# Reshaping a nanobody's loops against a bacterial ABC transporter protein

The target is a bacterial ABC transporter domain-containing protein: MLKIKEVHAGYGRLKILRGINLNVSQGTIVALLGGNGTGKSTLLKTISGLLPVMEGSIEFDKKVITDSKPHHIVRSGLVQVTQSKEAYPAMTVEENLMLGAFTRSDKAEIKYDLEGVYSFFPALKDRRNMLSGTLSGGEVQMLVTGRGLMAKPKMLMLDEPSAALAPKVVLQIFANIYKISQTGVTILVVEQNVRMALLLAQYAYIIRDGRIMIEGKSEELINDPAIKEFFLGGTVADTSKELNA

The starting nanobody, numbered sequentially along its chain, is: EVQLVESGGGLVQPGGSLRLSCAASGFKLIFFSLSWVRQAPGKGLEWIGRIAIFEEENYNPSLKSLVTISRDNSKNTLYLQMNSLRAEDTATYYCAKDKPFAVPFSPGLEGLDYWGQGTTVTVSS

Predicted starting complex, target first:
């Protein structure tokens, strides 16, 4: 569904992505793992048309989208959910969700999809008339994810959905993402939370210094001593302490 | 393809113990609430209990002292431990998972969308 071939990107003369190759199969969850400054968010921006590609190509749903405008990419069914700070705090929960359907004119289907989002996130339904500025960090993450779903995506990209959340909330967010994928939505999740991301995804890529260093099936990576040693070497934030049991 | 396959049933004497297993495939147990349900011959379905994604366990009050639900996420397997079995515990035992979109939840059978084939337990002398 998504194919990234030899992508280079960055800011001015500063190259952040240095020949990224990454594939996301339809109907799967793929994880991109790495610490701060490794290029995870830069890659999402490049896919979303917010940052120009210096070299390489990006294909989505069998069409080249390299350097396409963001609104064309969203209309093709590729939707990015940014980190939770992009909720509109002076708008209600339902008003925020409805913004995700801004490009749609299919009112009956929009209403149906809204009820679907409330089924994924019952806490949002209970608070639908509350201002989003009153929500907890976990509830705001649910909100921005739900807003992304209102665009009726073929593929959803999630930018560190577990960042700065308590472990119990992280488990709930990941369970919600997993359930969304069971409806047939293709997912790319960008994370530092290695063990939880590997439990979630079928396939994973580990990025360091703008390059893919390791890739493989998540079930093979999750217990690989080389993965544990790689993260202990200081390339990625140490999330193993949060998941060690 | 989602599958739930129960095993570990069979003949057991009154007062005995038995552990049932439910092997899941096609989905990750850690991300769902899961239930055990039974049906005695000629009777309706009886909810036994569930384990939530946060490891919280809820049991039918009439069975609470007799059963323990657990899971092993590394084996994607749910368990039902039964102790002090009686003839009235003779039944077909099913495991079941929550609907992807279900609003939780009351204790009981509501919100369950996929069931295994069941495993039969017979308690007799």
């Amino acid at each position: 569904m998504l194919k990234i071939k030899e992508v280079h990107a960055g800011y001015g003369r500063l190259k952040i992505l240095r020949g990224i190759n990454l594939n996301v199969s339809q109907g799967t969850i793929v994880a991109l793992l790495g610490g701060n400054g490794t290029g995870k968010s830069t890659l999402l921006k490049t896919i979303s048309g917010l940052l120009p590609v210096m070299e390489g190509s990006i294909e989505f749903d069998k069409k080249v989208i390299t350097d396409s405008k963001p609104h064309h990419i969203v209309r093709s069914g590729l939707v990015q959910v940014t980190q939770s700070k992009e909720a509109y705090p002076a708008m209600t929960v339902e008003e925020n969700l409805m913004l995700g359907a801004f490009t749609r004119s299919d009112k009956a289907e929009i209403k149906y999809d809204l009820e679907g989002v409330y089924s994924f996130f019952p806490a949002l339904k209970d608070r639908r008339n509350m201002l989003s500025g009153t929500l907890s960090g976990g509830e705001v993450q649910m909100l921005v994810t739900g807003r992304g779903l209102m665009a009726k995506p073929k593929m959803l990209m999630l930018d560190e959905p577990s960042a700065a959340l308590a472990p119990k909330v992280v488990l709930q967010i990941f369970a919600n993402i997993y359930k969304i994928s069971q409806t047939g939505v293709t997912i790319l999740v960008v994370e530092q939370n290695v063990r939880m991301a590997l439990l979630l995804a079928q396939y994973a890529y580990i990025i360091r210094d703008g390059r893919i260093m390791i890739e493989g099936k998540s079930e093979e990576l999750i217990n690989d001593p080389a993965i544990k040693e790689f993260f202990l070497g200081g390339t990625v934030a140490d999330t193993s302490k949060e998941l060690n049991a | 393809e989602v599958q739930l396959v129960e095993s570990g049933g069979g003949l057991v004497q009154p007062g005995g113990s038995l552990r049932l297993s439910c092997a899941a495939s096609g989905f990750k147990l850690i991300f769902f609430s899961l239930s055990w349900v039974r049906q005695a011959p000629g009777k309706g379905l009886e909810w036994i209990g569930r384990i939530a994604i946060f490891e919280e366990e809820n049991y039918n009050p009439s069975l609470k002292s007799l059963v323990t639900i657990s899971r092993d996420n590394s084996k994607n397997t749910l368990y039902l431990q039964m102790n002090s079995l009686r003839a009235e515990d003779t039944a077909t035992y099913y495991c079941a998972k929550d609907k992807p979109f279900a609003v939780p939840f009351s204790p009981g059978l509501e919100g369950l969308d996929y069931w295994g084939q069941g495993t039969t337990v017979t308690v007799s002398s």

All structures and binding effects described here come from computation, not from experiment.

## Hydrophobic side chains in the three loops

Lys28→Tyr/Phe54→Met/Val103→Leu, one substitution in each of the nanobody's CDR loops, gives a poorer predicted binder than the starting design. Neither molecule can be placed reliably on the target, so contacts cannot explain the difference. The start remains the parent, the best design so far, on which the next variant is built.

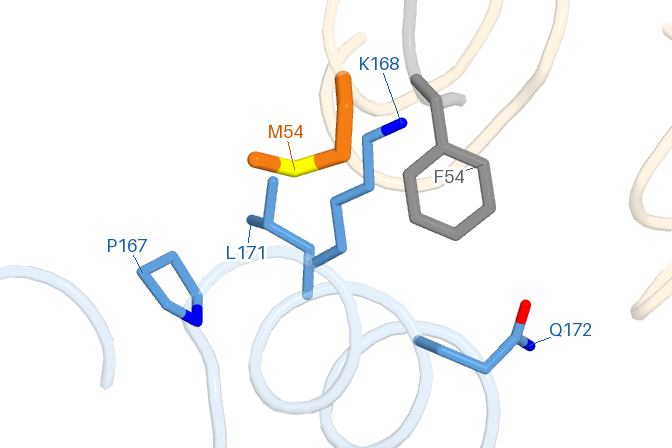
Phe54→Met, with the old side chain in gray, the new one in orange, and target Pro167, Lys168, Leu171 and Gln172 in blue. The close-ups each come from a single predicted structure, whose polar contacts are dashed; a bond that most other predictions lack is treated as absent in the text.

Gly26→Asp/Phe101→Met, in CDR1 and CDR3, is predicted to be harmless but brings no gain. The binding mode is still uncertain, and the parent stays.

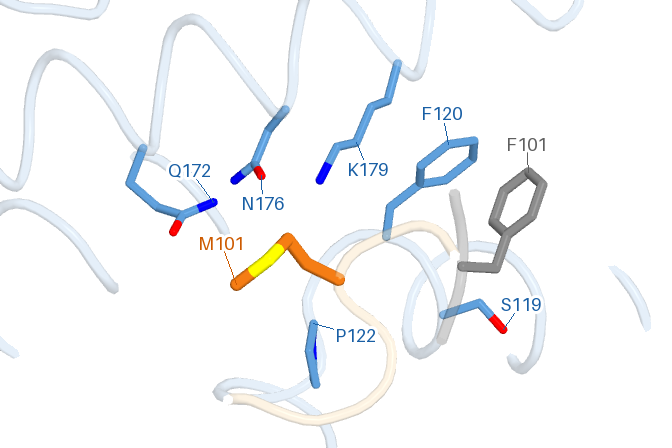
Phe101→Met near target Ser119, Phe120 and Asn176, with the parent overlaid on the variant's pose.

Ile30→Met/Phe101→Thr, in the same two loops, is predicted to be helpful. A defined binding mode emerges, with the binder's Met30 against target Leu199 and its Thr101 against target Phe120. Flexible methionine may adapt well to the leucine, and compact threonine may let CDR3 settle, but their effects cannot be separated. This variant becomes the parent.

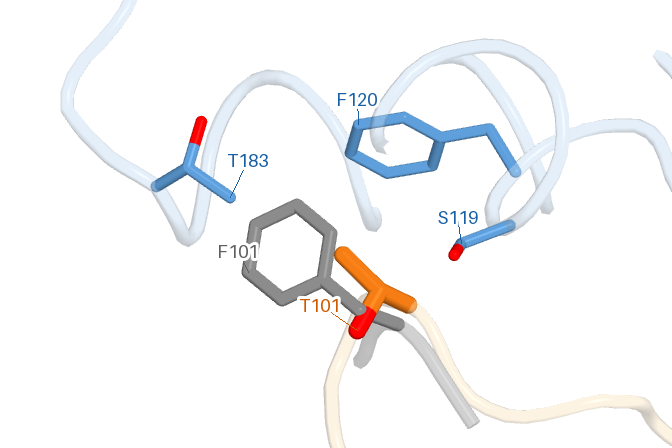
Phe101→Thr beside target Ser119, Phe120 and Thr183.

## CDR2 and CDR3 along the target's helices

Pro100→Lys/Thr101→Pro, both in CDR3, makes a far poorer predicted binder. The parent's Pro100 rests on target Lys179 and its Thr101 on target Phe120, whereas the variant has no dependable placement. The new lysine may repel the target's, and moving the proline could distort the loop.

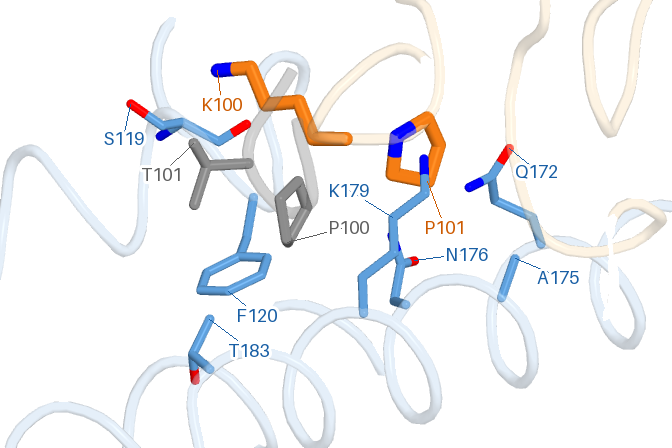
Pro100→Lys/Thr101→Pro overlaid on the parent's pose, near target Phe120 and Lys179.

Met30→Ala/Ile53→His/Ala102→Gln, spanning all three loops, is predicted to be very harmful. In the parent, Met30 meets target Leu199, Ile53 in CDR2 lies against target Leu171 and Gln172, and Ala102 grazes target Ser119 and Lys179. The defined binding mode disappears, plausibly because two hydrophobic contacts are weakened at once.

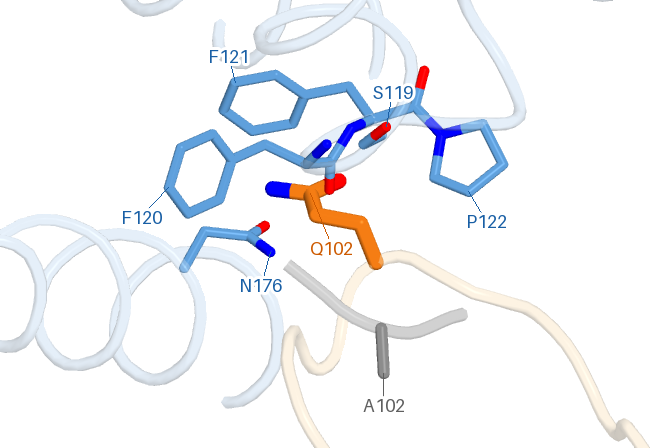
Ala102→Gln overlaid on the parent's pose, near target Ser119, Phe120 and Pro122.

With Phe54→Asp/Pro100→Leu/Phe105→Asp, in CDR2 and CDR3, the nanobody is a better predicted binder. Its Phe54 lies against target Lys168, Leu171 and Gln172 in the parent; Asp54 only brushes the first two, though its negative charge may suit the lysine. Leu100 reaches target Gln182, where proline met target Lys179, and position 105 has no lasting contact before or after. No single substitution can be credited, and all three pass into the new parent.

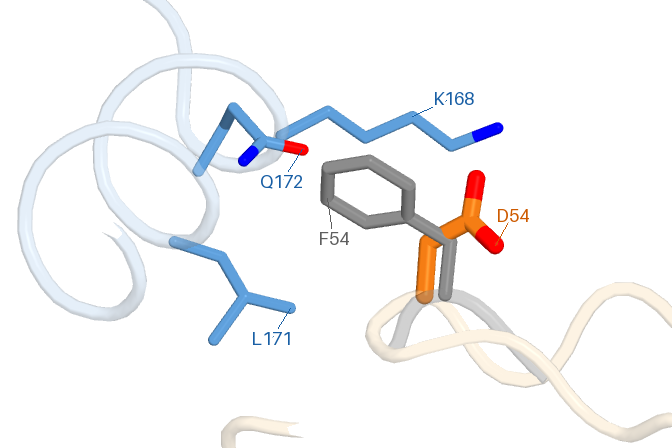
Phe54→Asp beside target Lys168, Leu171 and Gln172.

## CDR1 and the surface around target Tyr178

Phe27→Ser/Phe32→Gln/Thr101→Met, in CDR1 and CDR3, is predicted to be harmful. The binder's Phe32 sits against target Tyr178 and Lys179, which Gln32 hardly reaches, while position 27 stays peripheral. Met101 trades threonine's contact with target Ser119 for packing against target Phe120, Asn176 and Lys179, plus backbone hydrogen bonds. These gains and others elsewhere apparently fail to offset the lost aromatic rings, so added contacts need not mean a better design.

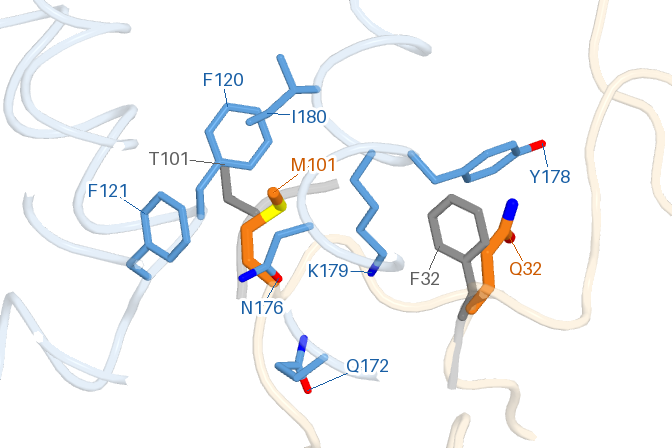
Thr101→Met and Phe32→Gln near target Phe120, Tyr178 and Lys179, with the parent overlaid on the variant's pose.

Lys28→Met/Thr101→Trp yields a much poorer predicted binder. The parent's Lys28 lies along target Tyr178, hydrogen-bonds to it through the main chain, and uses its amine to bond to the backbone of target Leu199. Methionine keeps the tyrosine contacts but cannot make that last bond. Trp101 loses threonine's contact with target Ser119 and only skims target Phe120, so either change may be responsible.

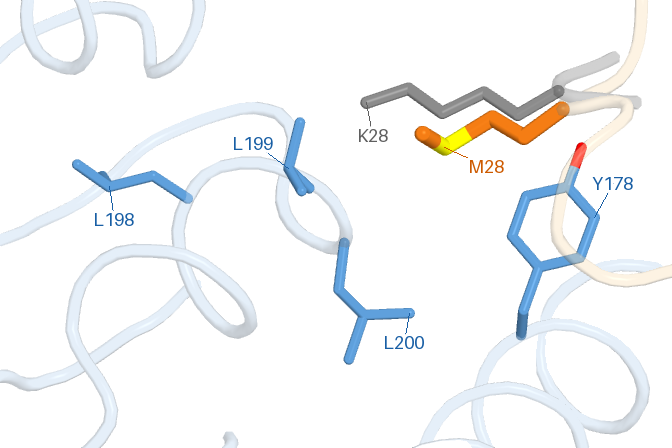
Lys28→Met beside target Tyr178, Leu198, Leu199 and Leu200.

Phe31→Gly/Leu100→Gly/Ala102→Pro is predicted to be harmful. The binder's Phe31 nestles among target Phe174, Ala175, Tyr178 and Leu200, a hydrophobic patch that glycine cannot fill; Gly31 instead makes a backbone hydrogen bond to target Lys179. Gly100 loses target Gln182. Pro102, which has no amide hydrogen, gives up alanine's backbone bond with target Ser119 and its contact with target Pro122. The nanobody also shifts, moving its Ile53 from target Leu171 to Ala175.

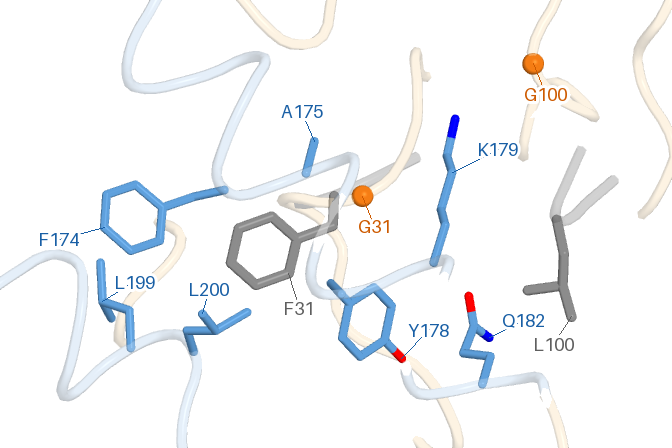
Phe31→Gly and Leu100→Gly near target Phe174, Tyr178, Lys179 and Gln182.

## Target Leu171 and the neighboring hydrophobic surface

Lys28→Val/Ile53→Thr/Ala102→Thr produces a far poorer predicted binder. It has no reliable placement, so only the parent's contacts offer clues. Valine cannot supply lysine's hydrogen bond to target Leu199, Thr53 offers less hydrocarbon to target Leu171, and a branched Thr102 may hinder backbone pairing with target Ser119.

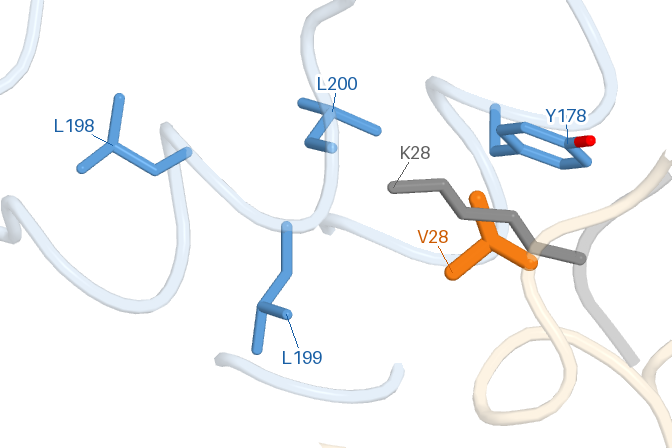
Lys28→Val beside target Tyr178 and Leu199.

Ile53→Asn/Leu100→Ser is predicted to do great harm. Asn53 makes only glancing contact with target Leu171, Gln172 and Ala175, where isoleucine fits against the first two. Ser100 leaves target Gln182 and just reaches target Lys179. Although the binder's Thr101 gains contacts with target Ala175 and Asn176, small polar side chains seem unable to replace the aliphatic ones.

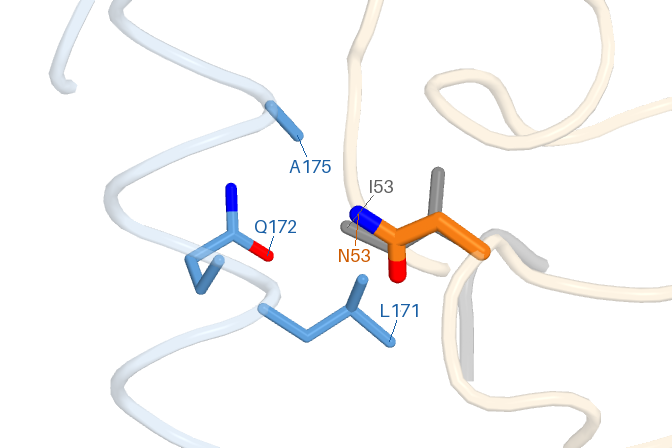
Ile53→Asn beside target Leu171, Gln172 and Ala175.

Phe32→Leu/Asp54→Pro, in CDR1 and CDR2, leaves predicted binding about the same. Leu32 holds on to target Tyr178 but not Lys179, and Pro54, like aspartate, sits lightly near target Leu171. The binder's Phe31 and Ile53 pick up extra hydrophobic contacts, which may compensate. Position 32 thus seems not to require a ring, but the parent is retained.

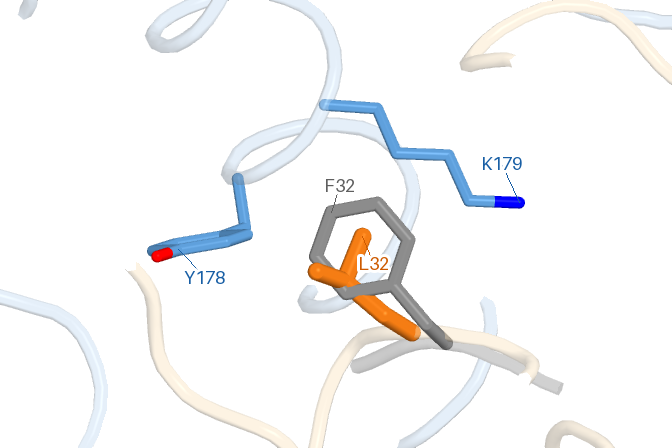
Phe32→Leu beside target Tyr178 and Lys179.

The variant Phe31→Val/Ala102→Leu is a much poorer predicted binder, with no clear binding mode. Valine is probably too small for the patch around target Phe174 and Leu200, while leucine may crowd the place where alanine approaches target Ser119 and Pro122.

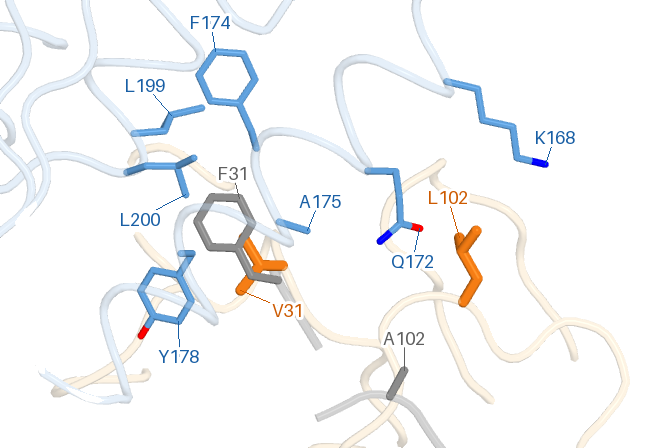
Phe31→Val/Ala102→Leu, shown with target Phe174, Ala175, Tyr178 and Leu200.

## The interface rim and the loops beside it

Glu55→Gly/Pro107→Val, in CDR2 and CDR3, is predicted to be helpful, and this variant becomes the parent. Neither position holds a persistent target contact before or after, so direct contacts do not explain the gain. Adding a glycine and removing a proline both loosen the backbone, which might help the loops seat their other residues.

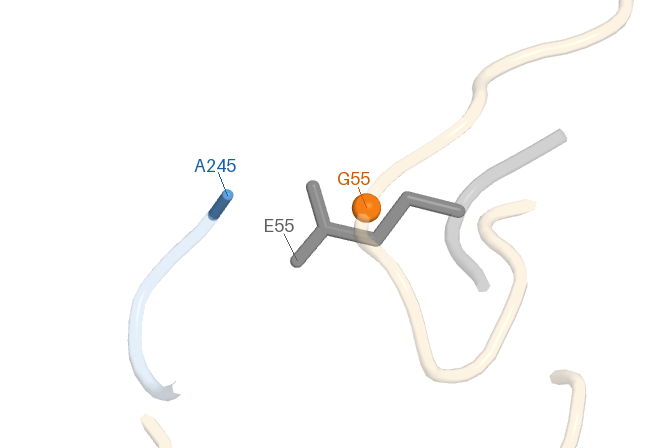
Glu55→Gly, shown with target Ala245.

Gly55→Val/Asp98→Leu/Leu100→Val, in the same loops, gives a far poorer predicted binder. Position 55 still has no lasting contact, and Leu98 loses aspartate's light, possibly electrostatic contact with target Lys179. Val100 keeps leucine's contact with that lysine but exchanges target Gln182 for Phe120. The binder's Ile53 also comes away from target Leu171, suggesting that the disturbance spreads beyond the substituted sites.

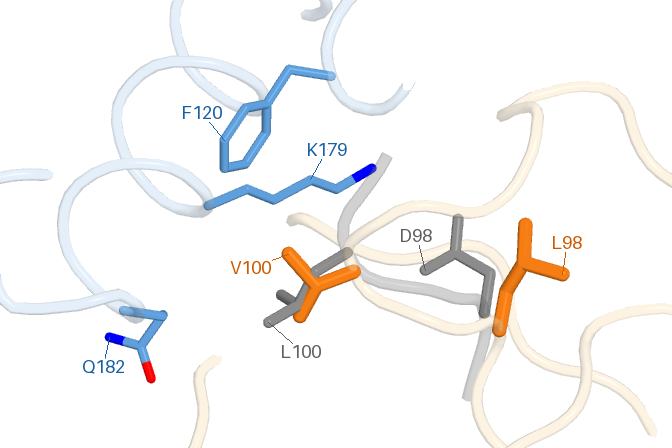
Leu100→Val and Asp98→Leu near target Phe120, Lys179 and Gln182.

Lys28→Tyr/Asp98→Tyr/Ala102→Leu, in CDR1 and CDR3, is predicted to be very harmful, and the variant cannot be positioned with confidence. It lacks both the amine that bonds to target Leu199 and the acid near target Lys179. In the parent, Ala102 now pairs its backbone with target Phe120 and tucks against that residue and target Phe121, a fit that leucine may be too large to share.

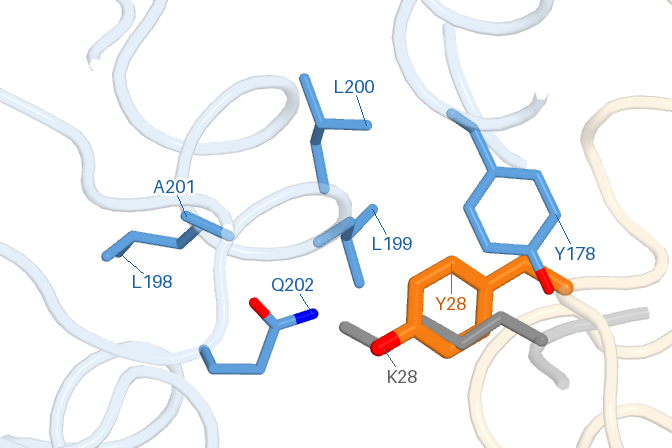
Lys28→Tyr beside target Tyr178, Leu199 and Leu200.

## What this target asks of a binder

The best design overall is: EVQLVESGGGLVQPGGSLRLSCAASGFKLMFFSLSWVRQAPGKGLEWIGRIAIDGEENYNPSLKSLVTISRDNSKNTLYLQMNSLRAEDTATYYCAKDKLTAVPDSVGLEGLDYWGQGTTVTVSS

It carries Ile30→Met/Phe54→Asp/Glu55→Gly/Pro100→Leu/Phe101→Thr/Phe105→Asp/Pro107→Val. It is a far better predicted binder than the start, and its interface is modelled with moderate confidence.

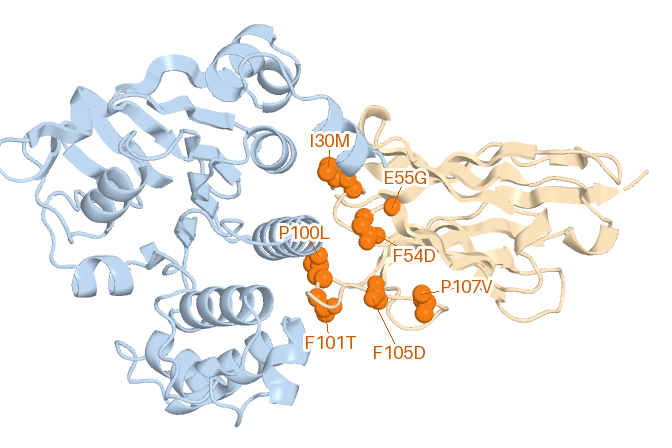
The final complex, with the target in pale blue, the binder in pale orange and side chains that differ from the start as orange spheres.

Because every variant combines substitutions, preferences at single positions are inferences. In CDR1, the predictions favor hydrophobic cover for the surface around target Tyr178 and Leu199. The binder's Phe31 makes the broadest contact, supported by Phe27, Met30 and Phe32, where leucine also appears tolerable. They favor lysine at binder position 28, which both lies along the tyrosine and hydrogen-bonds to the target's backbone.

In CDR2, they favor aliphatic Ile53 against target Leu171 and Gln172, with glycine nearby at 55. The binder's Asp54 forms a salt bridge with target Lys168 in the final model, although proline is tolerated there in an earlier parent. In CDR3, they favor Leu100 against target Lys179 and Gln182, a compact Thr101 whose backbone bonds to that lysine, and a small Ala102 that allows backbone pairing with target Phe120.

The predictions argue against replacing the binder's Lys28, shrinking Phe31, putting polar side chains at 32, 53 or 100, adding bulk at 102, or swapping Asp98 for a large uncharged residue.